How can one small protein cover greasy side chains while also satisfying the charged and polar groups scattered among them? That is the problem posed by this largely helical site on an immunity protein from the Klebsiella/Raoultella group.

Target sequence: MSDIELERFKTMLREESIDDLLTALAYKMPLHRLDPLIIRGRTEHITNSELIESFDRLYKAGILMTGENGQVVKGPKWVEPEFVKTEKYFPHPR

Starting minibinder, 93 residues: SEENEDEPFFTDEHLEKMLELLVNEGVDAADKYYDKLIKKYEDLYRKHFEALKGKSYEEALEFYKEQAKKGSPKYVDILSYAVSVYVQLLLAQ

Predicted structure:
Amino acid sequence: MSDIELERFKTMLREESIDDLLTALAYKMPLHRLDPLIIRGRTEHITNSELIESFDRLYKAGILMTGENGQVVKGPKWVEPEFVKTEKYFPHPR
Amino acid sequence: SEENEDEPFFTDEHLEKMLELLVNEGVDAADKYYDKLIKKYEDLYRKHFEALKGKSYEEALEFYKEQAKKGSPKYVDILSYAVSVYVQLLLAQ
Repeated sequence: MSDIELERFKTMLREESIDDLLTALAYKMPLHRLDPLIIRGRTEHITNSELIESFDRLYKAGILMTGENGQVVKGPKWVEPEFVKTEKYFPHPR
Repeated sequence: SEENEDEPFFTDEHLEKMLELLVNEGVDAADKYYDKLIKKYEDLYRKHFEALKGKSYEEALEFYKEQAKKGSPKYVDILSYAVSVYVQLLLAQ
């Protein structure tokens, strides 16, 4: 069971777009935690600057925003990524 | 100069351990493990963060790109951490 969840997490990191990964995860954990997971979890080489540029794009689009305590939260234009909506890796949204 | 500059700060072995902790013990255990890893390089982190202070988003990103061209993998990994923290703070403003 934990091995299945671990493999699904790894597959998600490897296969989904950077924009969709940040949309799904960045309001749950800070960017400096996501950075090593995404960069090390993917098979292609991506840079920290590519990740930062995606994060900035999501902020400018209103998909992510800063909450009252300085944390990242869902913005007014946040839309559930398709892989979350279809429960591709996990059975229900959090 | 005796530090292993040819190896990144966050290796595949560290990723595996962090993920095992996350699955078996939860988020708090994984976070504590990572915090122990980064604490060893606290002085380098502070140096990077001081160099970032006062920069705009564009300046900070350009600073990262220039340093990444010449820095060791370890140096660049710690800079990545600092840039991620700094950019999130800038966007919070």

Nothing here is measured in a lab: structures and outcomes alike are computed. Each variant is made from, and compared with, the incumbent, the best design so far. Target residues are always labelled as such; the rest are the binder's.

## Variant 1

Q: What happens when Y81K and A92R add positive charges to helix 5?

A: Predicted affinity falls sharply. In the incumbent, Tyr81 rests against target His32 and Ala92 against target Thr66. The variant cannot be placed reliably on the target, and neither change can be blamed alone.

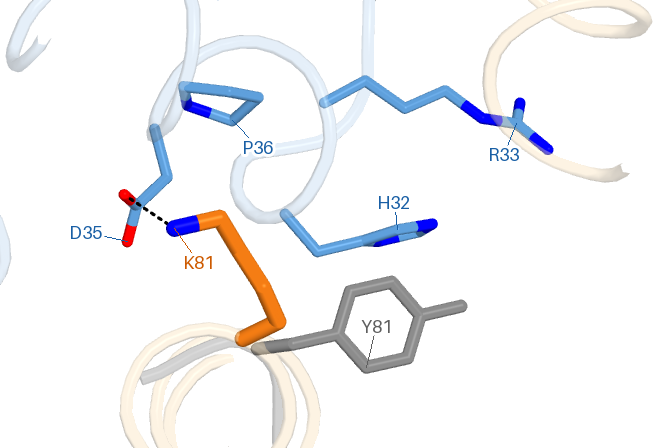
Y81K beside target His32, Arg33, Asp35 and Pro36, with the old side chain gray, the new one orange and target residues blue. The close-ups each come from a single predicted structure, whose polar contacts are dashed; the text goes by what most predictions agree on, which may be fewer bonds.

## Variant 2

Q: How does an acid fare in helix 5, with S80D?

A: It ranks worse. Like serine, Asp80 touches target Asn48, but it brings a negative charge close to target Asp35, which probably repels it.

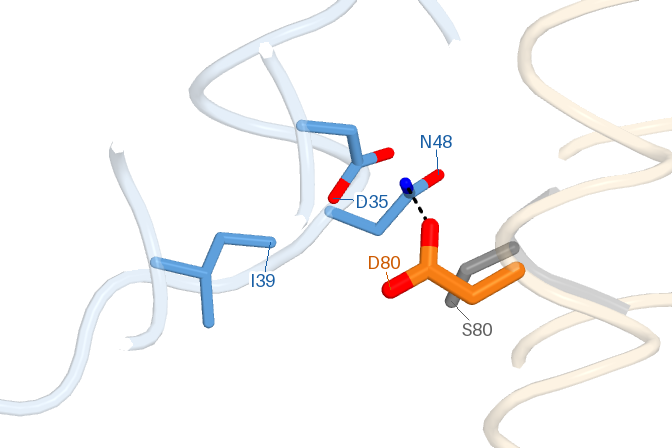
S80D near target Asp35, Ile39 and Asn48.

## Variant 3

Q: What does L91K, also in helix 5, do?

A: It is expected to enhance affinity greatly and is carried forward. Leu91 lies against target Phe55 and Tyr59. Lysine keeps both contacts, adding a salt bridge to target Asp56 and a backbone hydrogen bond to target Thr66. Its hydrocarbon stem apparently stands in for leucine while its charged tip reaches the acid.

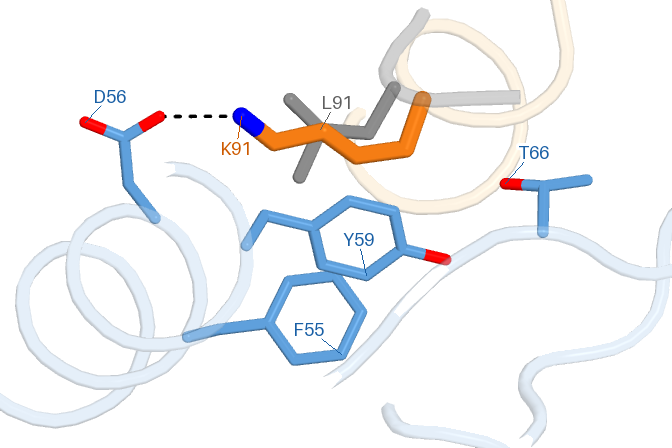
L91K with target Phe55, Asp56, Tyr59 and Thr66.

## Variant 4

Q: What if Y64N trades a ring for an amide in helix 4?

A: The change is predicted to be tolerated, and the incumbent stays. Tyr64 sits against target Asn48 and Ser49, whereas asparagine hydrogen-bonds to both, perhaps compensating for the lost ring.

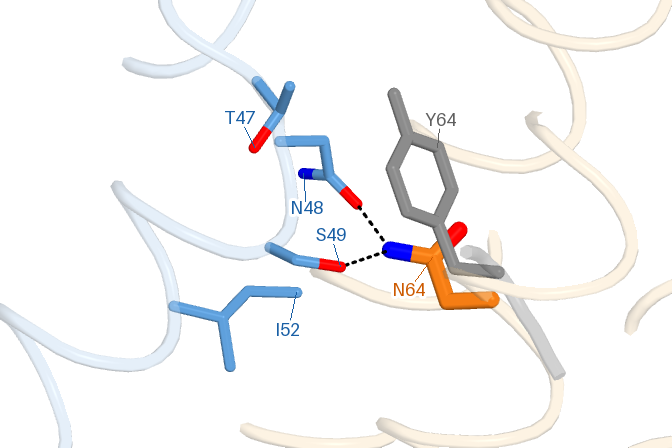
Y64N beside target Thr47, Asn48, Ser49 and Ile52.

## Variant 5

Q: Does K39A, in helix 2, make a difference?

A: Predicted affinity rises, making this the incumbent. Neither lysine nor alanine touches the target consistently, so contacts do not explain the gain.

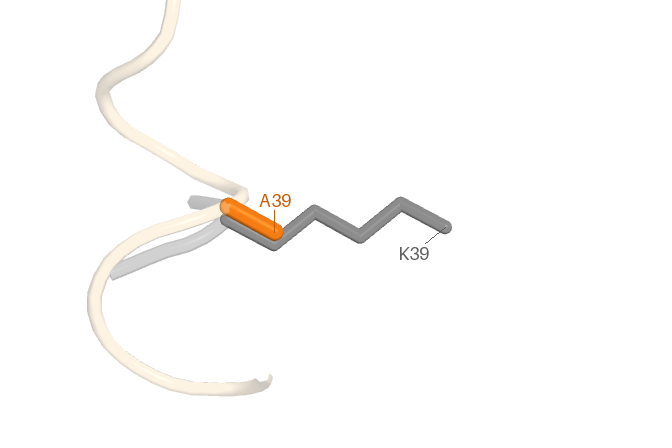
K39A, with no target residue near enough to draw.

## Variant 6

Q: How do S80N and S84N fare together in helix 5?

A: They rank worse. In this incumbent, both serines hydrogen-bond to target Asp35 and Asn48. Asn84 keeps its bonds, but Asn80 does not, and Asp77 loses its salt bridge to target Arg40. These losses may be responsible, though the pair does not separate the two changes.

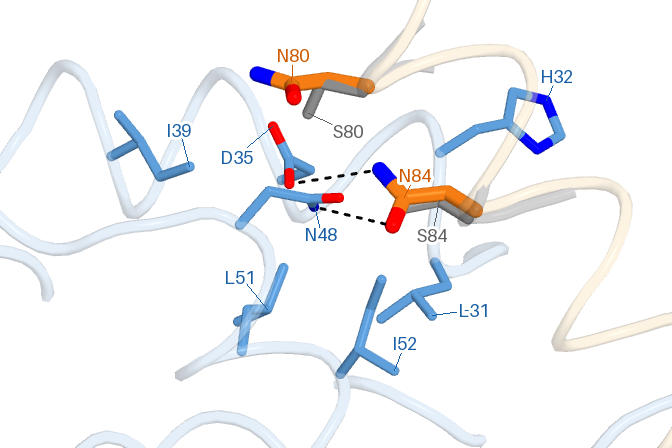
S80N and S84N amid target Leu31, His32, Asp35 and Asn48.

## Variant 7

Q: What comes of N24K in helix 1?

A: Predicted affinity holds steady, and the change is not kept. Asn24 only grazes target Ser2; lysine makes fuller contact, apparently to little effect.

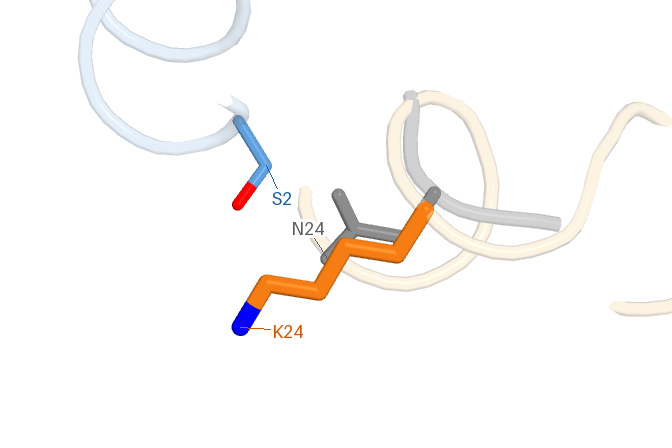
N24K next to target Ser2.

## Variant 8

Q: What about two phenylalanines, L15F in helix 1 and Y57F in helix 4?

A: The variant ranks about level, so the incumbent remains. Phe15 keeps leucine's contacts with target Leu37 and Arg40 and also reaches target Leu13 and Gly41. Phe57, like tyrosine, meets target Ile52 and Asp56. Touching more of the target need not improve a design.

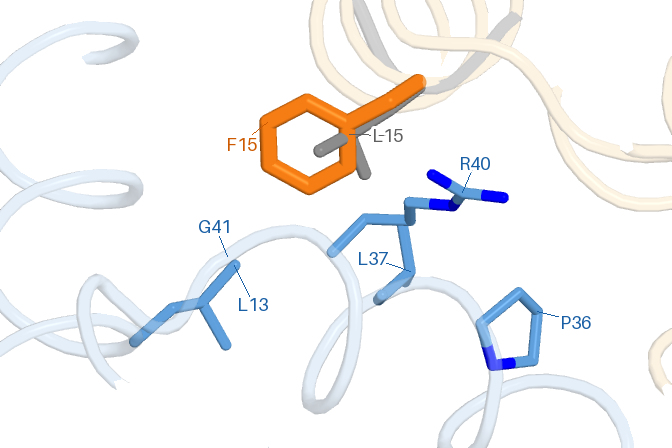
L15F among target Leu13, Leu37, Arg40 and Gly41.

## Variant 9

Q: What follows when E16F replaces an acid in helix 1?

A: It is predicted to be severely damaging. Glu16 forms a salt bridge with target Lys10, while phenylalanine merely leans against that lysine. Losing the charge pair is the likely cost.

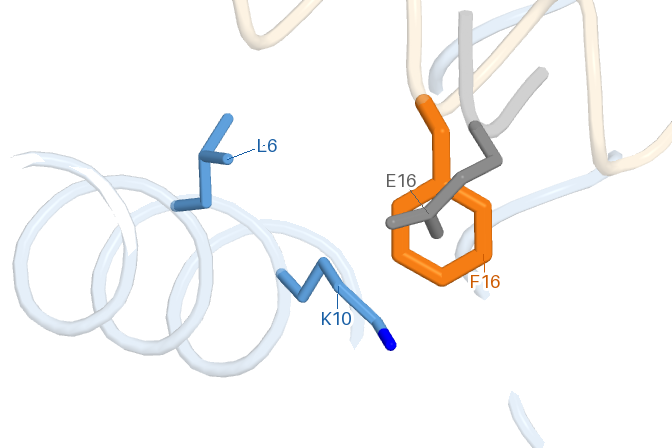
E16F beside target Leu6 and Lys10.

## Variant 10

Q: How does Y64F, which removes a hydroxyl, compare?

A: It ranks far worse. The ring still meets target Asn48 and Ser49, but Ser80's backbone hydrogen bond and Val83's contact with target Asn48 disappear. Since asparagine is tolerated here, a polar group may matter more than a ring.

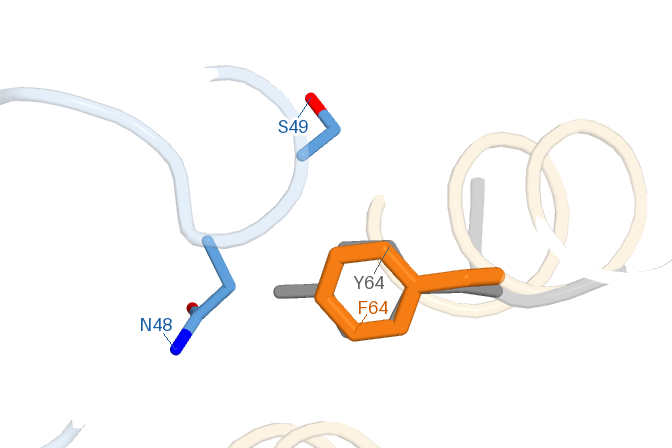
Y64F against target Asn48 and Ser49.

## Variant 11

Q: What if Y57F is paired with M18Y in helix 1?

A: The pair is predicted to be advantageous, and both join the incumbent. Tyr18 touches target Leu37 as methionine does, and Phe57 stays on target Ile52 and Asp56. Elsewhere, Phe10 gains contact with target Leu37 and Asp12 pairs with target Arg40, while Lys65 loses its bridge to target Glu53. The interface may settle differently, but neither change earns the credit alone.

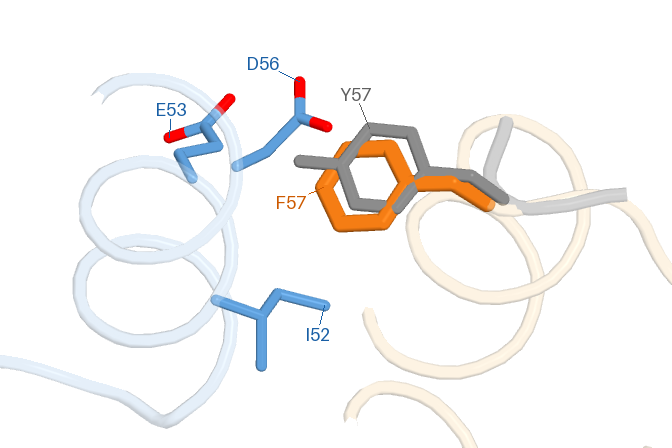
Y57F near target Ile52, Glu53 and Asp56.

## Variant 12

Q: What does S80N do by itself?

A: It is expected to reduce affinity. Asparagine still touches target Asn48 but forfeits serine's hydrogen bonds to target Asp35 and Asn48. With aspartate also ranking worse, this spot seems to suit a small hydroxyl.

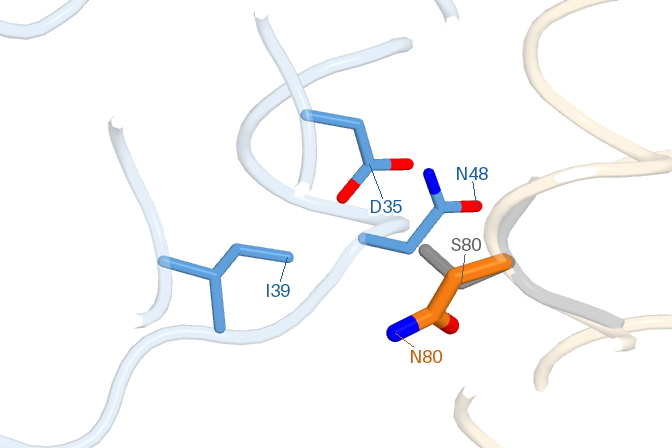
S80N with target Asp35, Ile39 and Asn48.

## Variant 13

Q: Does E3S, in the opening loop, shift the ranking?

A: It ranks about the same and is left behind. Neither side chain makes lasting contact with the target.

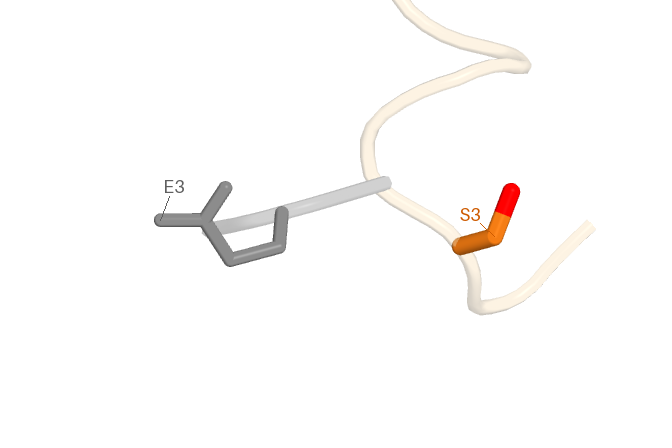
E3S, with the old binder overlaid on the new pose and no target residue close enough to show.

## Variant 14

Q: What results from combining L15F with S80N?

A: Predicted affinity falls steeply. Phe15 again extends to target Leu13 and Gly41, and Asn80 again lacks serine's hydrogen bonds. The drop exceeds that of S80N alone, suggesting that Phe15 adds a cost in this setting, though its contacts do not show why.

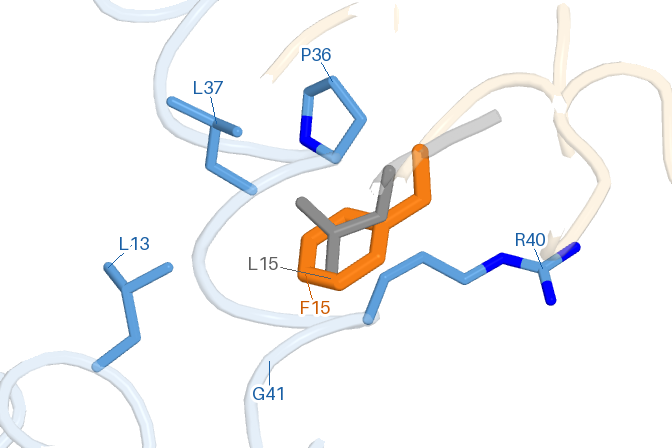
L15F beside target Leu13, Leu37, Arg40 and Gly41.

## Variant 15

Q: How does helix 5 take V83T and S84N?

A: They rank far worse. Thr83 keeps valine's contact with target Ile52 but loses target Asn48. Asn84 retains the hydrogen bonds to target Asp35 and Asn48 and now presses against that aspartate. Poorer hydrophobic packing or crowding could be at fault; neither change is tested alone.

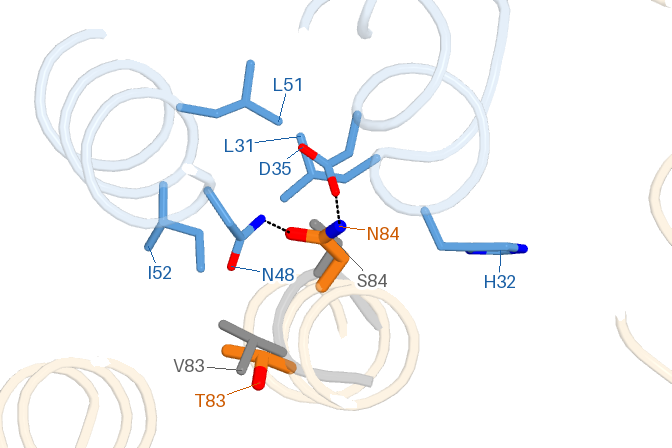
V83T and S84N among target His32, Asp35, Asn48 and Ile52.

## Variant 16

Q: What is the effect of L19Y in helix 1?

A: It is expected to reduce affinity greatly. Leu19 nestles against target Leu6, Phe9 and Lys10. Tyrosine loses the lysine contact, and nearby Val23 and Asn24 let go of target Ser2, suggesting that the larger ring fits poorly.

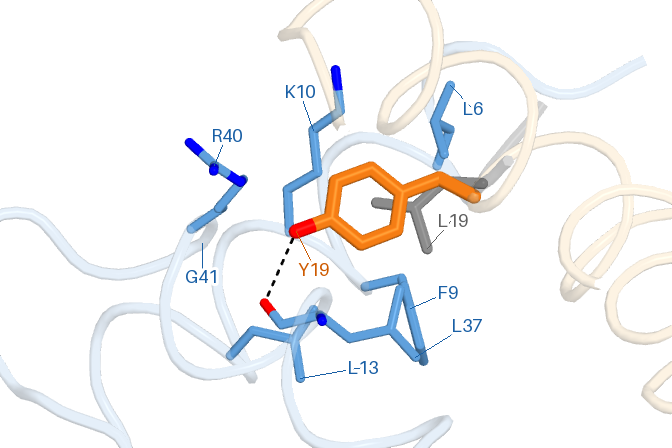
L19Y near target Leu6, Phe9, Lys10 and Leu13.

## What this target wants

The best design is variant 11, which carries M18Y, K39A, Y57F and L91K. It ranks far better than the start, and its interface is predicted with confidence.

Final sequence: SEENEDEPFFTDEHLEKYLELLVNEGVDAADKYYDKLIAKYEDLYRKHFEALKGKSFEEALEFYKEQAKKGSPKYVDILSYAVSVYVQLLKAQ

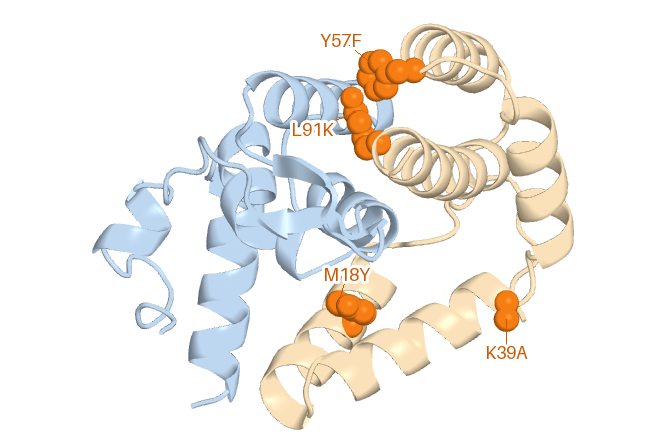
The final complex, with the target pale blue, the binder pale orange and side chains that differ from the start as orange spheres.

The predictions favor hydrophobic packing joined to matched charges. In helix 5, they favor lysine at 91, lying on target Phe55 and Tyr59 while pairing with target Asp56, and serines at 80 and 84, bonding to target Asp35 and Asn48. In helix 1, they favor an acid at 16 for target Lys10 and leucine at 19 for target Leu6 and Phe9. Position 64 seems to need a polar group near target Asn48 and Ser49, and Tyr18 and Phe57 are favored as a pair.

The predictions argue against an acid or amide at 80, phenylalanine at 16 or 64, and tyrosine at 19. They also disfavor combining Y81K with A92R, L15F with S80N, or V83T with S84N.